Interviewer: A phenylalanine sits on a helix of our target, the cyanobacterial phycobilisome degradation protein NblA. How does the nanobody meet it?

The target sequence is MMTPQVSAPQLSIEQIVLEIFSTRRITRTDRRRLMSMLLAKDFLSSEEQNSINRMFESLRQGAIRVVD

The starting nanobody is EVQLLESGGGLVQPGGSLRLSCAASGRNLGVYTMAWFRQAPGKERELVSEIDLLGSTKYADSVKGRFTISRDNSKNTLYLQMNSLKPEDTAVYYCNARNFLEPDDDGYWGQGTLVTVSS

The two are predicted to dock like this:
């Protein structure tokens, strides 16, 4: 990640997950974005893994809905 | 892409034990739910056990108390400890990996390992 921020900032996995929590909905576009970011990484940081884990738990419990 | 390779199958007597292993390779394997399925001759493939990315486990009623699923994320390996084996457990056992971000995809599959329980 560049420091300082590039002129066209990109959302992090954590930021996308926070947006999903704020709306309580996960769209097909959200899933594609997250999957693309996961495939681009050799491994996730602890913070990134925790964000994914929290989202999975929320989907399992029904606190976040899958929408298209 | 995820590749899965099962090992540890073989011939064992009733009451015996086997430990199956599934070596996984790919990116970010920690976001996958991992599972063991089995298929006996003439039957449909059925779920045996699964372990999600939070470590929560599920078991088919027919194997509860006898089989234990576990995963070692540092080695990217899924295990199935099979105790008190019965002839009814005879099947080809398959490793499976699914990602919750792709719910319409049944995921990645290994080639299977044969378990035969016979006297």
């Amino acid at each position: 990640m560049m420091t300082p921020q590039v002129s066209a900032p990109q959302l992090s996995i954590e930021q996308i997950v926070l947006e999903i929590f704020s709306t309580r909905r996960i769209t097909r576009t959200d899933r594609r974005r997250l999957m693309s970011m996961l495939l681009a990484k050799d491994f996730l940081s602890s913070e990134e893994q925790n964000s994914i884990n929290r989202m999975f738990e929320s989907l399992r419990q029904g606190a976040i809905r899958v929408v298209d | 892409e995820v590749q899965l390779l099962e090992s540890g199958g073989g011939l064992v007597q009733p009451g015996g034990s086997l430990r199956l292993s599934c070596a996984a390779s790919g990116r970010n394997l920690g976001v996958y739910t991992m599972a063991w399925f089995r298929q006996a001759p003439g039957k449909e493939r059925e779920l045996v056990s699964e372990i999600d990315l939070l470590g929560s486990t599920k078991y088919a009623d027919s194997v509860k108390g006898r089989f234990t699923i576990s995963r070692d994320n540092s080695k990217n390996t899924l295990y199935l400890q099979m105790n008190s084996l019965k002839p009814e457990d005879t099947a080809v056992y398959y490793c499976n990996a699914r990602n919750f971000l792709e719910p319409d995809d049944d995921g990645y599959w290994g080639q299977g390992t044969l378990v035969t329980v016979s006297s």

Designer: That is target F56. Binder D52, L53 and L54 in CDR2 surround it, along with F100 in CDR3. The rest of the CDR3 tip lies around target M35, while CDR1 reaches the target loop from K41 to L44. Numbering is sequential along each chain. Every structure and outcome here is computed, not measured.

Interviewer: In the first trial, does L54I/N99P/F100H make the binder less sticky?

Designer: Yes, far less, by prediction. No reliable pose emerges. F100 loses the greasy ring that lies against target I52, M55, F56 and L59, and proline constrains CDR3, but the substitutions share the blame.

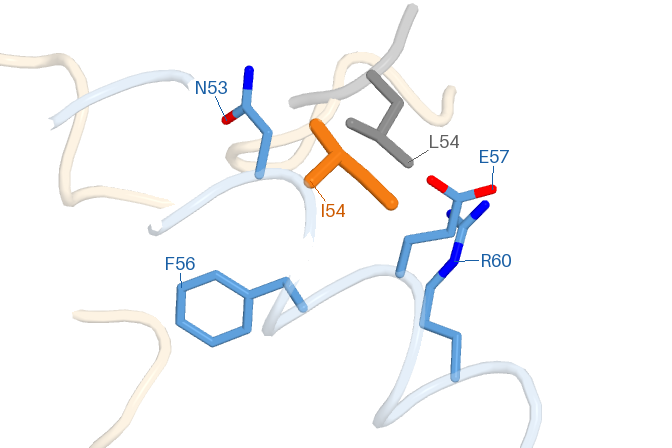
L54I near target N53, F56 and E57, with the old side chain gray, the new orange and target residues blue. These views use one predicted model apiece and draw its polar contacts as dashes; only those that persist from model to model count as bonds in the text.

Interviewer: Does N28V/G30S/M34L weaken or strengthen binding?

Designer: It strengthens predicted binding and becomes the working design. Binder V28 gives up asparagine's hydrogen bonds to the target backbone but still touches target L44. S30 keeps the backbone hydrogen bond to target Q49 and adds one from its side chain. Binder position 34 has no steady contact either way. The added bond may help, though nothing isolates it.

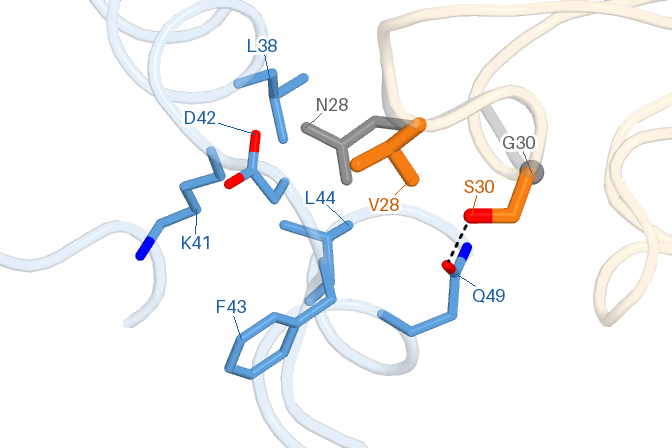
N28V and G30S beside target L38, the K41 to L44 loop and Q49.

Interviewer: What is your verdict on D52V/N99I/L101E?

Designer: A large predicted hindrance, with no dependable pose. Valine cannot form D52's salt bridge with target R60, and glutamate puts a charge where leucine meets target L34 and M35. Either could be costly, as could the branched side chain at 99.

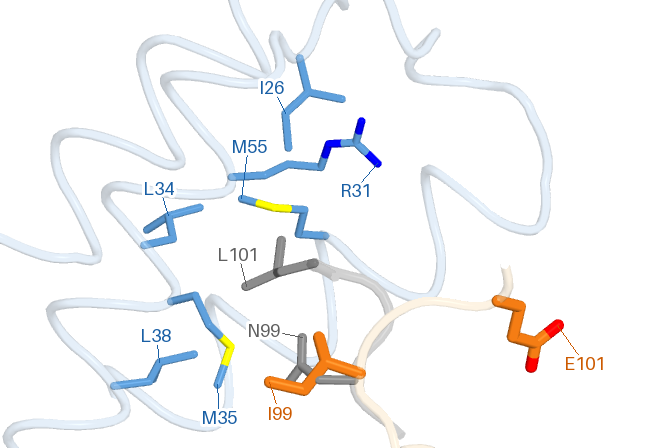
L101E and N99I laid onto the earlier pose, near target R31, L34 and M35.

Interviewer: I need a binder at least as good as the working design. Does S56P/F100M/L101G clear that bar?

Designer: No, it is predicted to fall far short, and its placement is uncertain. Binder S56 only grazes target R60, but F100 and L101 cover a broad hydrophobic surface. Losing both a ring and a whole side chain there probably removes much of the grip.

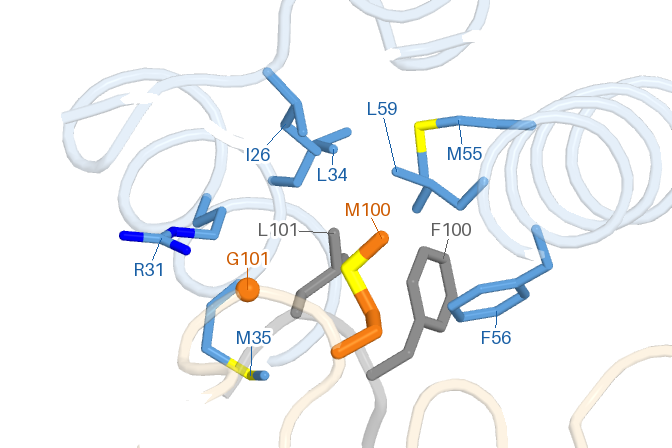
F100M and L101G near target L34, M35, M55 and F56.

Interviewer: Judge Y32E/L101P/E102R: does binding drop?

Designer: Yes, steeply in the prediction, leaving no trustworthy pose. All the replaced residues touch target M35, so its surroundings change in charge and shape at once.

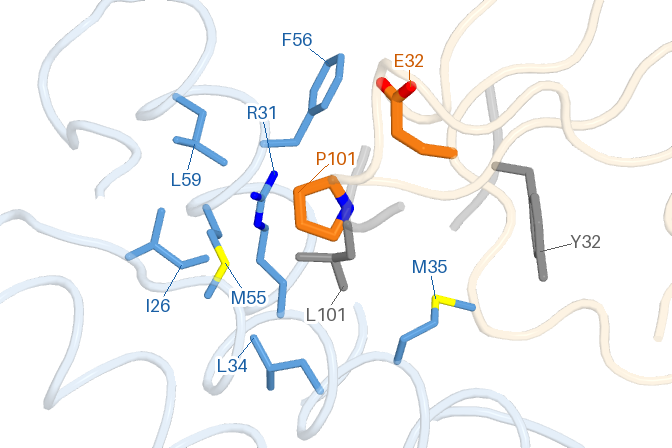
L101P and Y32E laid onto the earlier pose, near target R31, L34 and M35.

Interviewer: Does R27S/N99S tend to improve or spoil binding?

Designer: It improves predicted binding, and both substitutions join the working design. Binder position 27 surrenders a salt bridge to target D42 and a hydrogen bond to the L39 backbone, now just brushing L38 and L39. S99 touches target M35, as asparagine does. These contacts don't explain the gain.

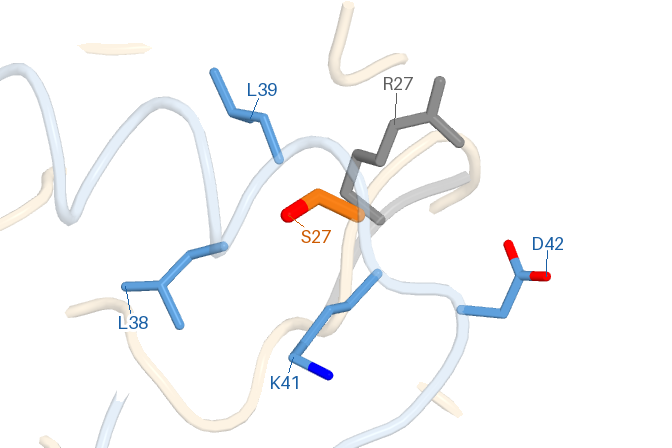
R27S beside target L38, L39, K41 and D42.

Interviewer: Does V31F make the binder less sticky?

Designer: No, it is predicted to be stickier, and is carried forward. Valine touches target L38 and I52, whereas phenylalanine spans M35, L38 and L44. Binder V28 also gains contact with target D42. The larger ring probably fills the hydrophobic space between helix and loop better.

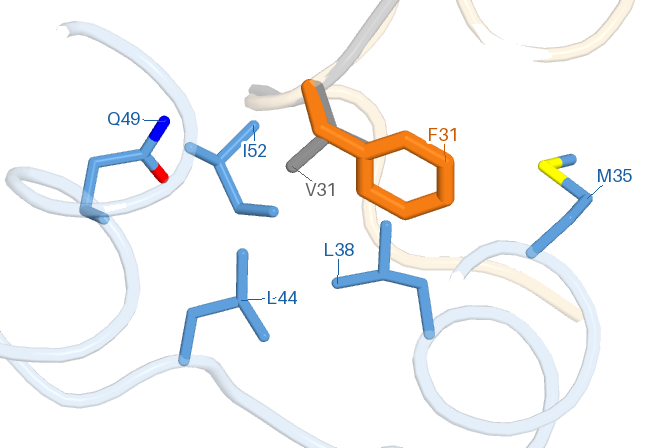
V31F among target M35, L38, L44 and I52.

Interviewer: Does L54D weaken or strengthen binding?

Designer: It greatly weakens computed binding. Leucine rests against target N53, F56 and E57. Aspartate gains a salt bridge to R60 but sits near the like charge of E57, and binder F100 shifts off target I52. The bridge apparently cannot repay lost packing and repulsion.

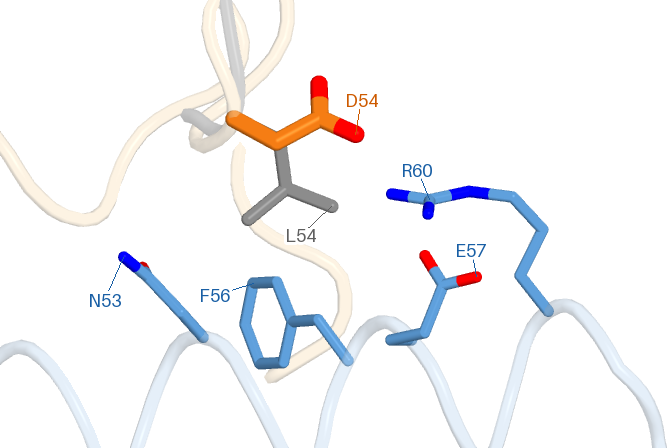
L54D near target N53, F56, E57 and R60.

Interviewer: Is L54T/L101V a help or a hindrance?

Designer: A major hindrance, as modelled. T54 leaves target F56 and E57 for N50 and N53. V101 keeps target M35 and forms a backbone hydrogen bond to R31, but loses L34. The pose shifts, breaking binder S30's bonds to target Q49. Shorter side chains may lack the leucines' reach.

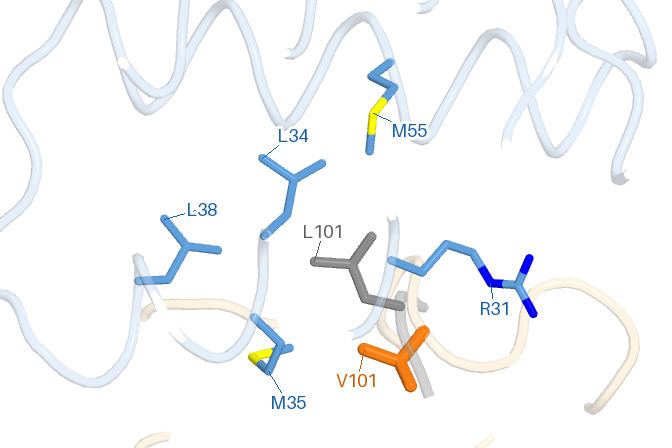
L101V near target R31, L34 and M35.

Interviewer: Does S27R/S30N at least match the working design?

Designer: No, its predicted binding is far poorer. R27 regains the salt bridge to target D42 and N30 keeps the bonds to Q49, yet binder F31 loses target L44. The bulkier pair may displace CDR1, though the contacts hardly explain so large a loss.

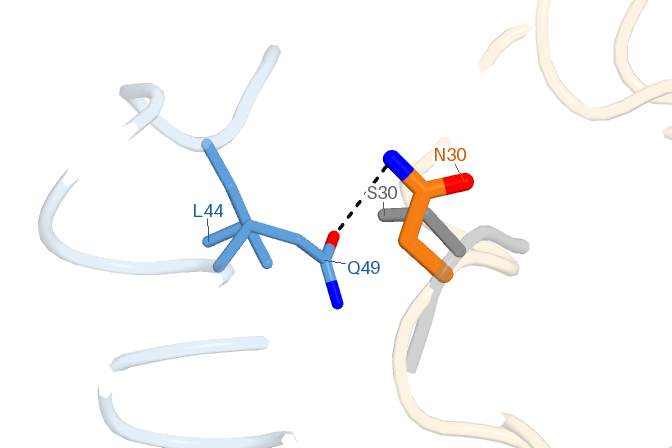
S30N beside target L44 and Q49.

Interviewer: Does binding drop with V28D/L101Y?

Designer: Yes, it is expected to drop sharply, and no pose is convincing. Binder V28 lies against target D42 and F43, so aspartate could be repelled there. Tyrosine may also be too bulky beside target L34 and M35.

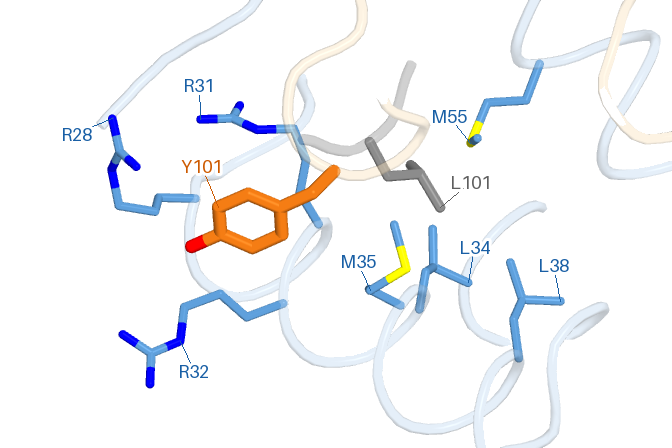
L101Y near target R31, L34, M35 and L38.

Interviewer: Does S30G/Y32L/F100R improve or spoil binding?

Designer: It badly spoils predicted binding, with no settled pose. Glycine removes the hydroxyl that bonds to target Q49, leucine replaces a ring against M35, and arginine brings charge to the hydrophobic patch around F56. Their effects can't be separated.

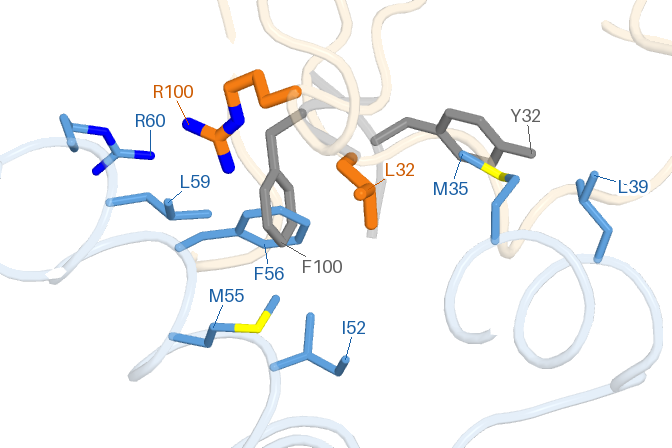
F100R and Y32L near target M35, M55, F56 and L59.

Interviewer: Is the binder less sticky with F31N/L54I/Y108W?

Designer: Yes, much less in the model. It adopts a different pose, with I54 against target L38, L44 and I52, away from F56. N31 retains only target M35, and W108 lacks even tyrosine's faint touch on L39. Losing the F31 ring may free the binder to move.

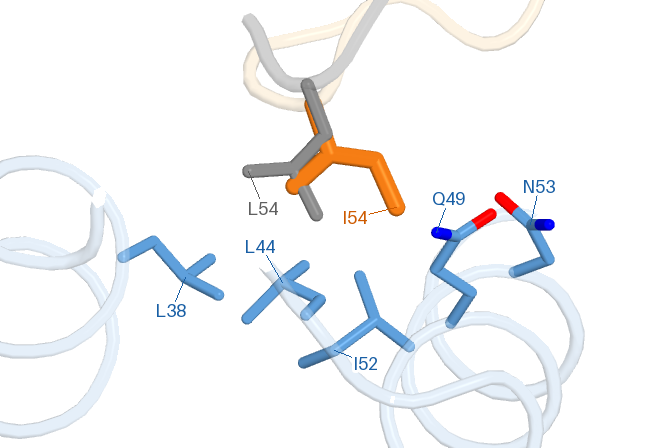
L54I near target L38, L44 and I52, with the old binder laid onto the new pose.

Interviewer: Does S30R weaken or strengthen binding?

Designer: It weakens predicted binding severely. Arginine abandons target Q49 for the backbone of K41 and D42. CDR3 gains polar contacts with target R31, but binder Y32 and S99 lose target M35. A long side chain here seems to unseat the surrounding packing.

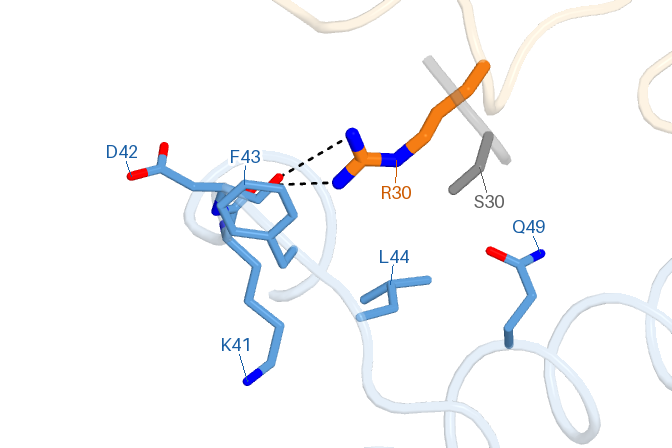
S30R near target K41, D42 and Q49.

Interviewer: What is your verdict on V28P/E102D?

Designer: A predicted hindrance, though a more moderate one. P28 keeps valine's contacts with target D42 and F43. The shorter D102 only skims target R31 and M35, where glutamate rests on M35. That lost reach, or proline's stiffness, may outweigh binder P103's new contact with target R32.

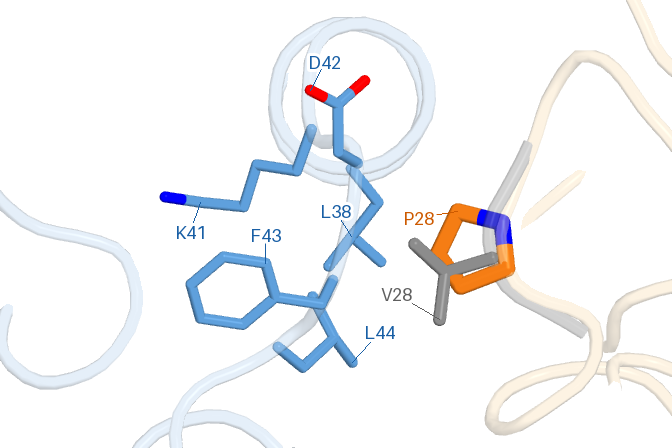
V28P beside target D42 and F43.

Interviewer: Does F100Q clear the bar?

Designer: No, it is predicted to miss by a long way. Glutamine keeps target F56 but loses I52, M55 and L59. Binder D52 and L54 also come off target F56, and F31 off L44. This lone substitution suggests the ring steadies contacts well beyond its own.

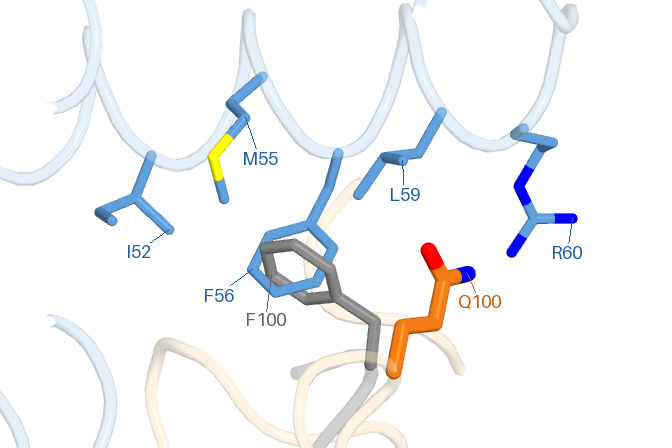
F100Q among target I52, M55, F56 and L59.

Interviewer: Judge V28N/L54R/E102D: does binding drop?

Designer: Yes, computed binding falls heavily. R54 keeps target F56 and forms a salt bridge with E57, while D102 pairs with target R31. But N28 leaves target D42 and F43, S30 loses Q49, and Y32 loses M35. New charge pairs don't appear to compensate for dislodging CDR1.

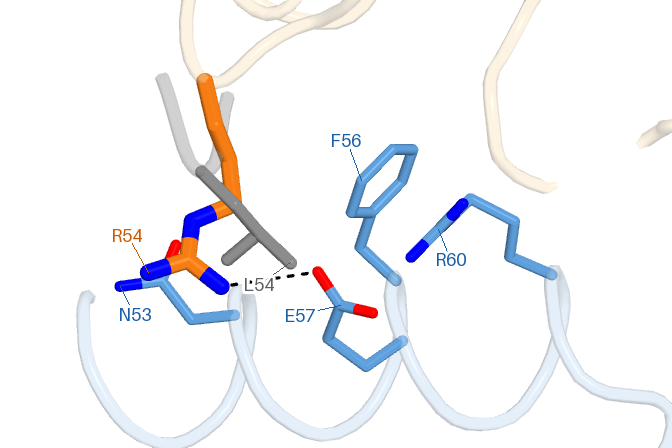
L54R near target N53, F56 and E57.

Interviewer: Does S99N improve or spoil binding?

Designer: It spoils it greatly, by prediction. Both residues touch target M35, so the contacts offer no explanation. Still, this reversal isolates position 99, suggesting that the small serine contributes to the earlier R27S/N99S gain.

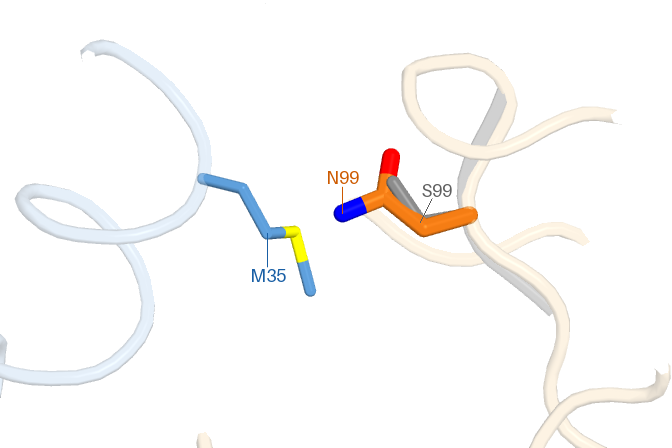
S99N beside target M35.

Interviewer: Does L53I/F100Y/P103L make the binder less sticky?

Designer: Yes, far less, as predicted. I53 adds target I52 to its F56 contact, and L103 merely grazes target R31 and V66. Y100 keeps target F56 and L59 but loses I52 and M55, while binder F31 loses target L44 and S99 loses M35. The hydroxyl may suit this greasy patch poorly, though it is not tested alone.

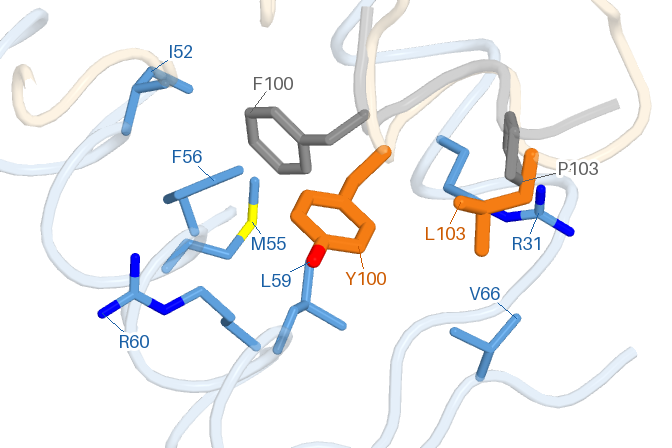
F100Y and P103L near target R31, I52, M55, F56 and L59.

Interviewer: Which design comes out best overall?

Designer: The one carrying R27S/N28V/G30S/V31F/M34L/N99S. It is predicted to bind far better than the start, with a confidently modelled interface.

Its sequence is EVQLLESGGGLVQPGGSLRLSCAASGSVLSFYTLAWFRQAPGKERELVSEIDLLGSTKYADSVKGRFTISRDNSKNTLYLQMNSLKPEDTAVYYCNARSFLEPDDDGYWGQGTLVTVSS

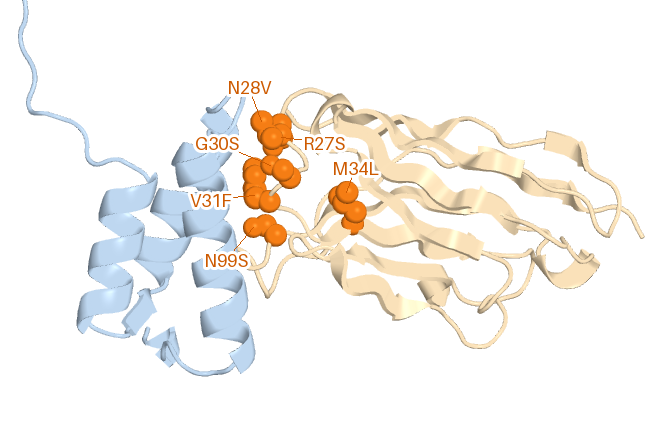
The final complex, with the target pale blue, the binder pale orange and side chains that differ from the start as orange spheres.

Interviewer: What does this target want from a binder?

Designer: The predictions favor hydrophobic coverage of its helices. Binder F100 covers target I52, M55, F56 and L59, and F31 spans M35, L38 and L44. Leucines suit binder positions 53 and 54 beside target F56, and 101 beside L34 and M35. Small serines are favored at 99 and at 30, where the hydroxyl bonds to target Q49. Binder V28 against the target loop, Y32 and E102 against M35, and D52 paired with R60 complete the interface, though none is tested alone.

The predictions discourage polar replacements for F100, aspartate at 54, arginine at 30 and asparagine at 99. Above all, they argue against trading close packing for a new salt bridge.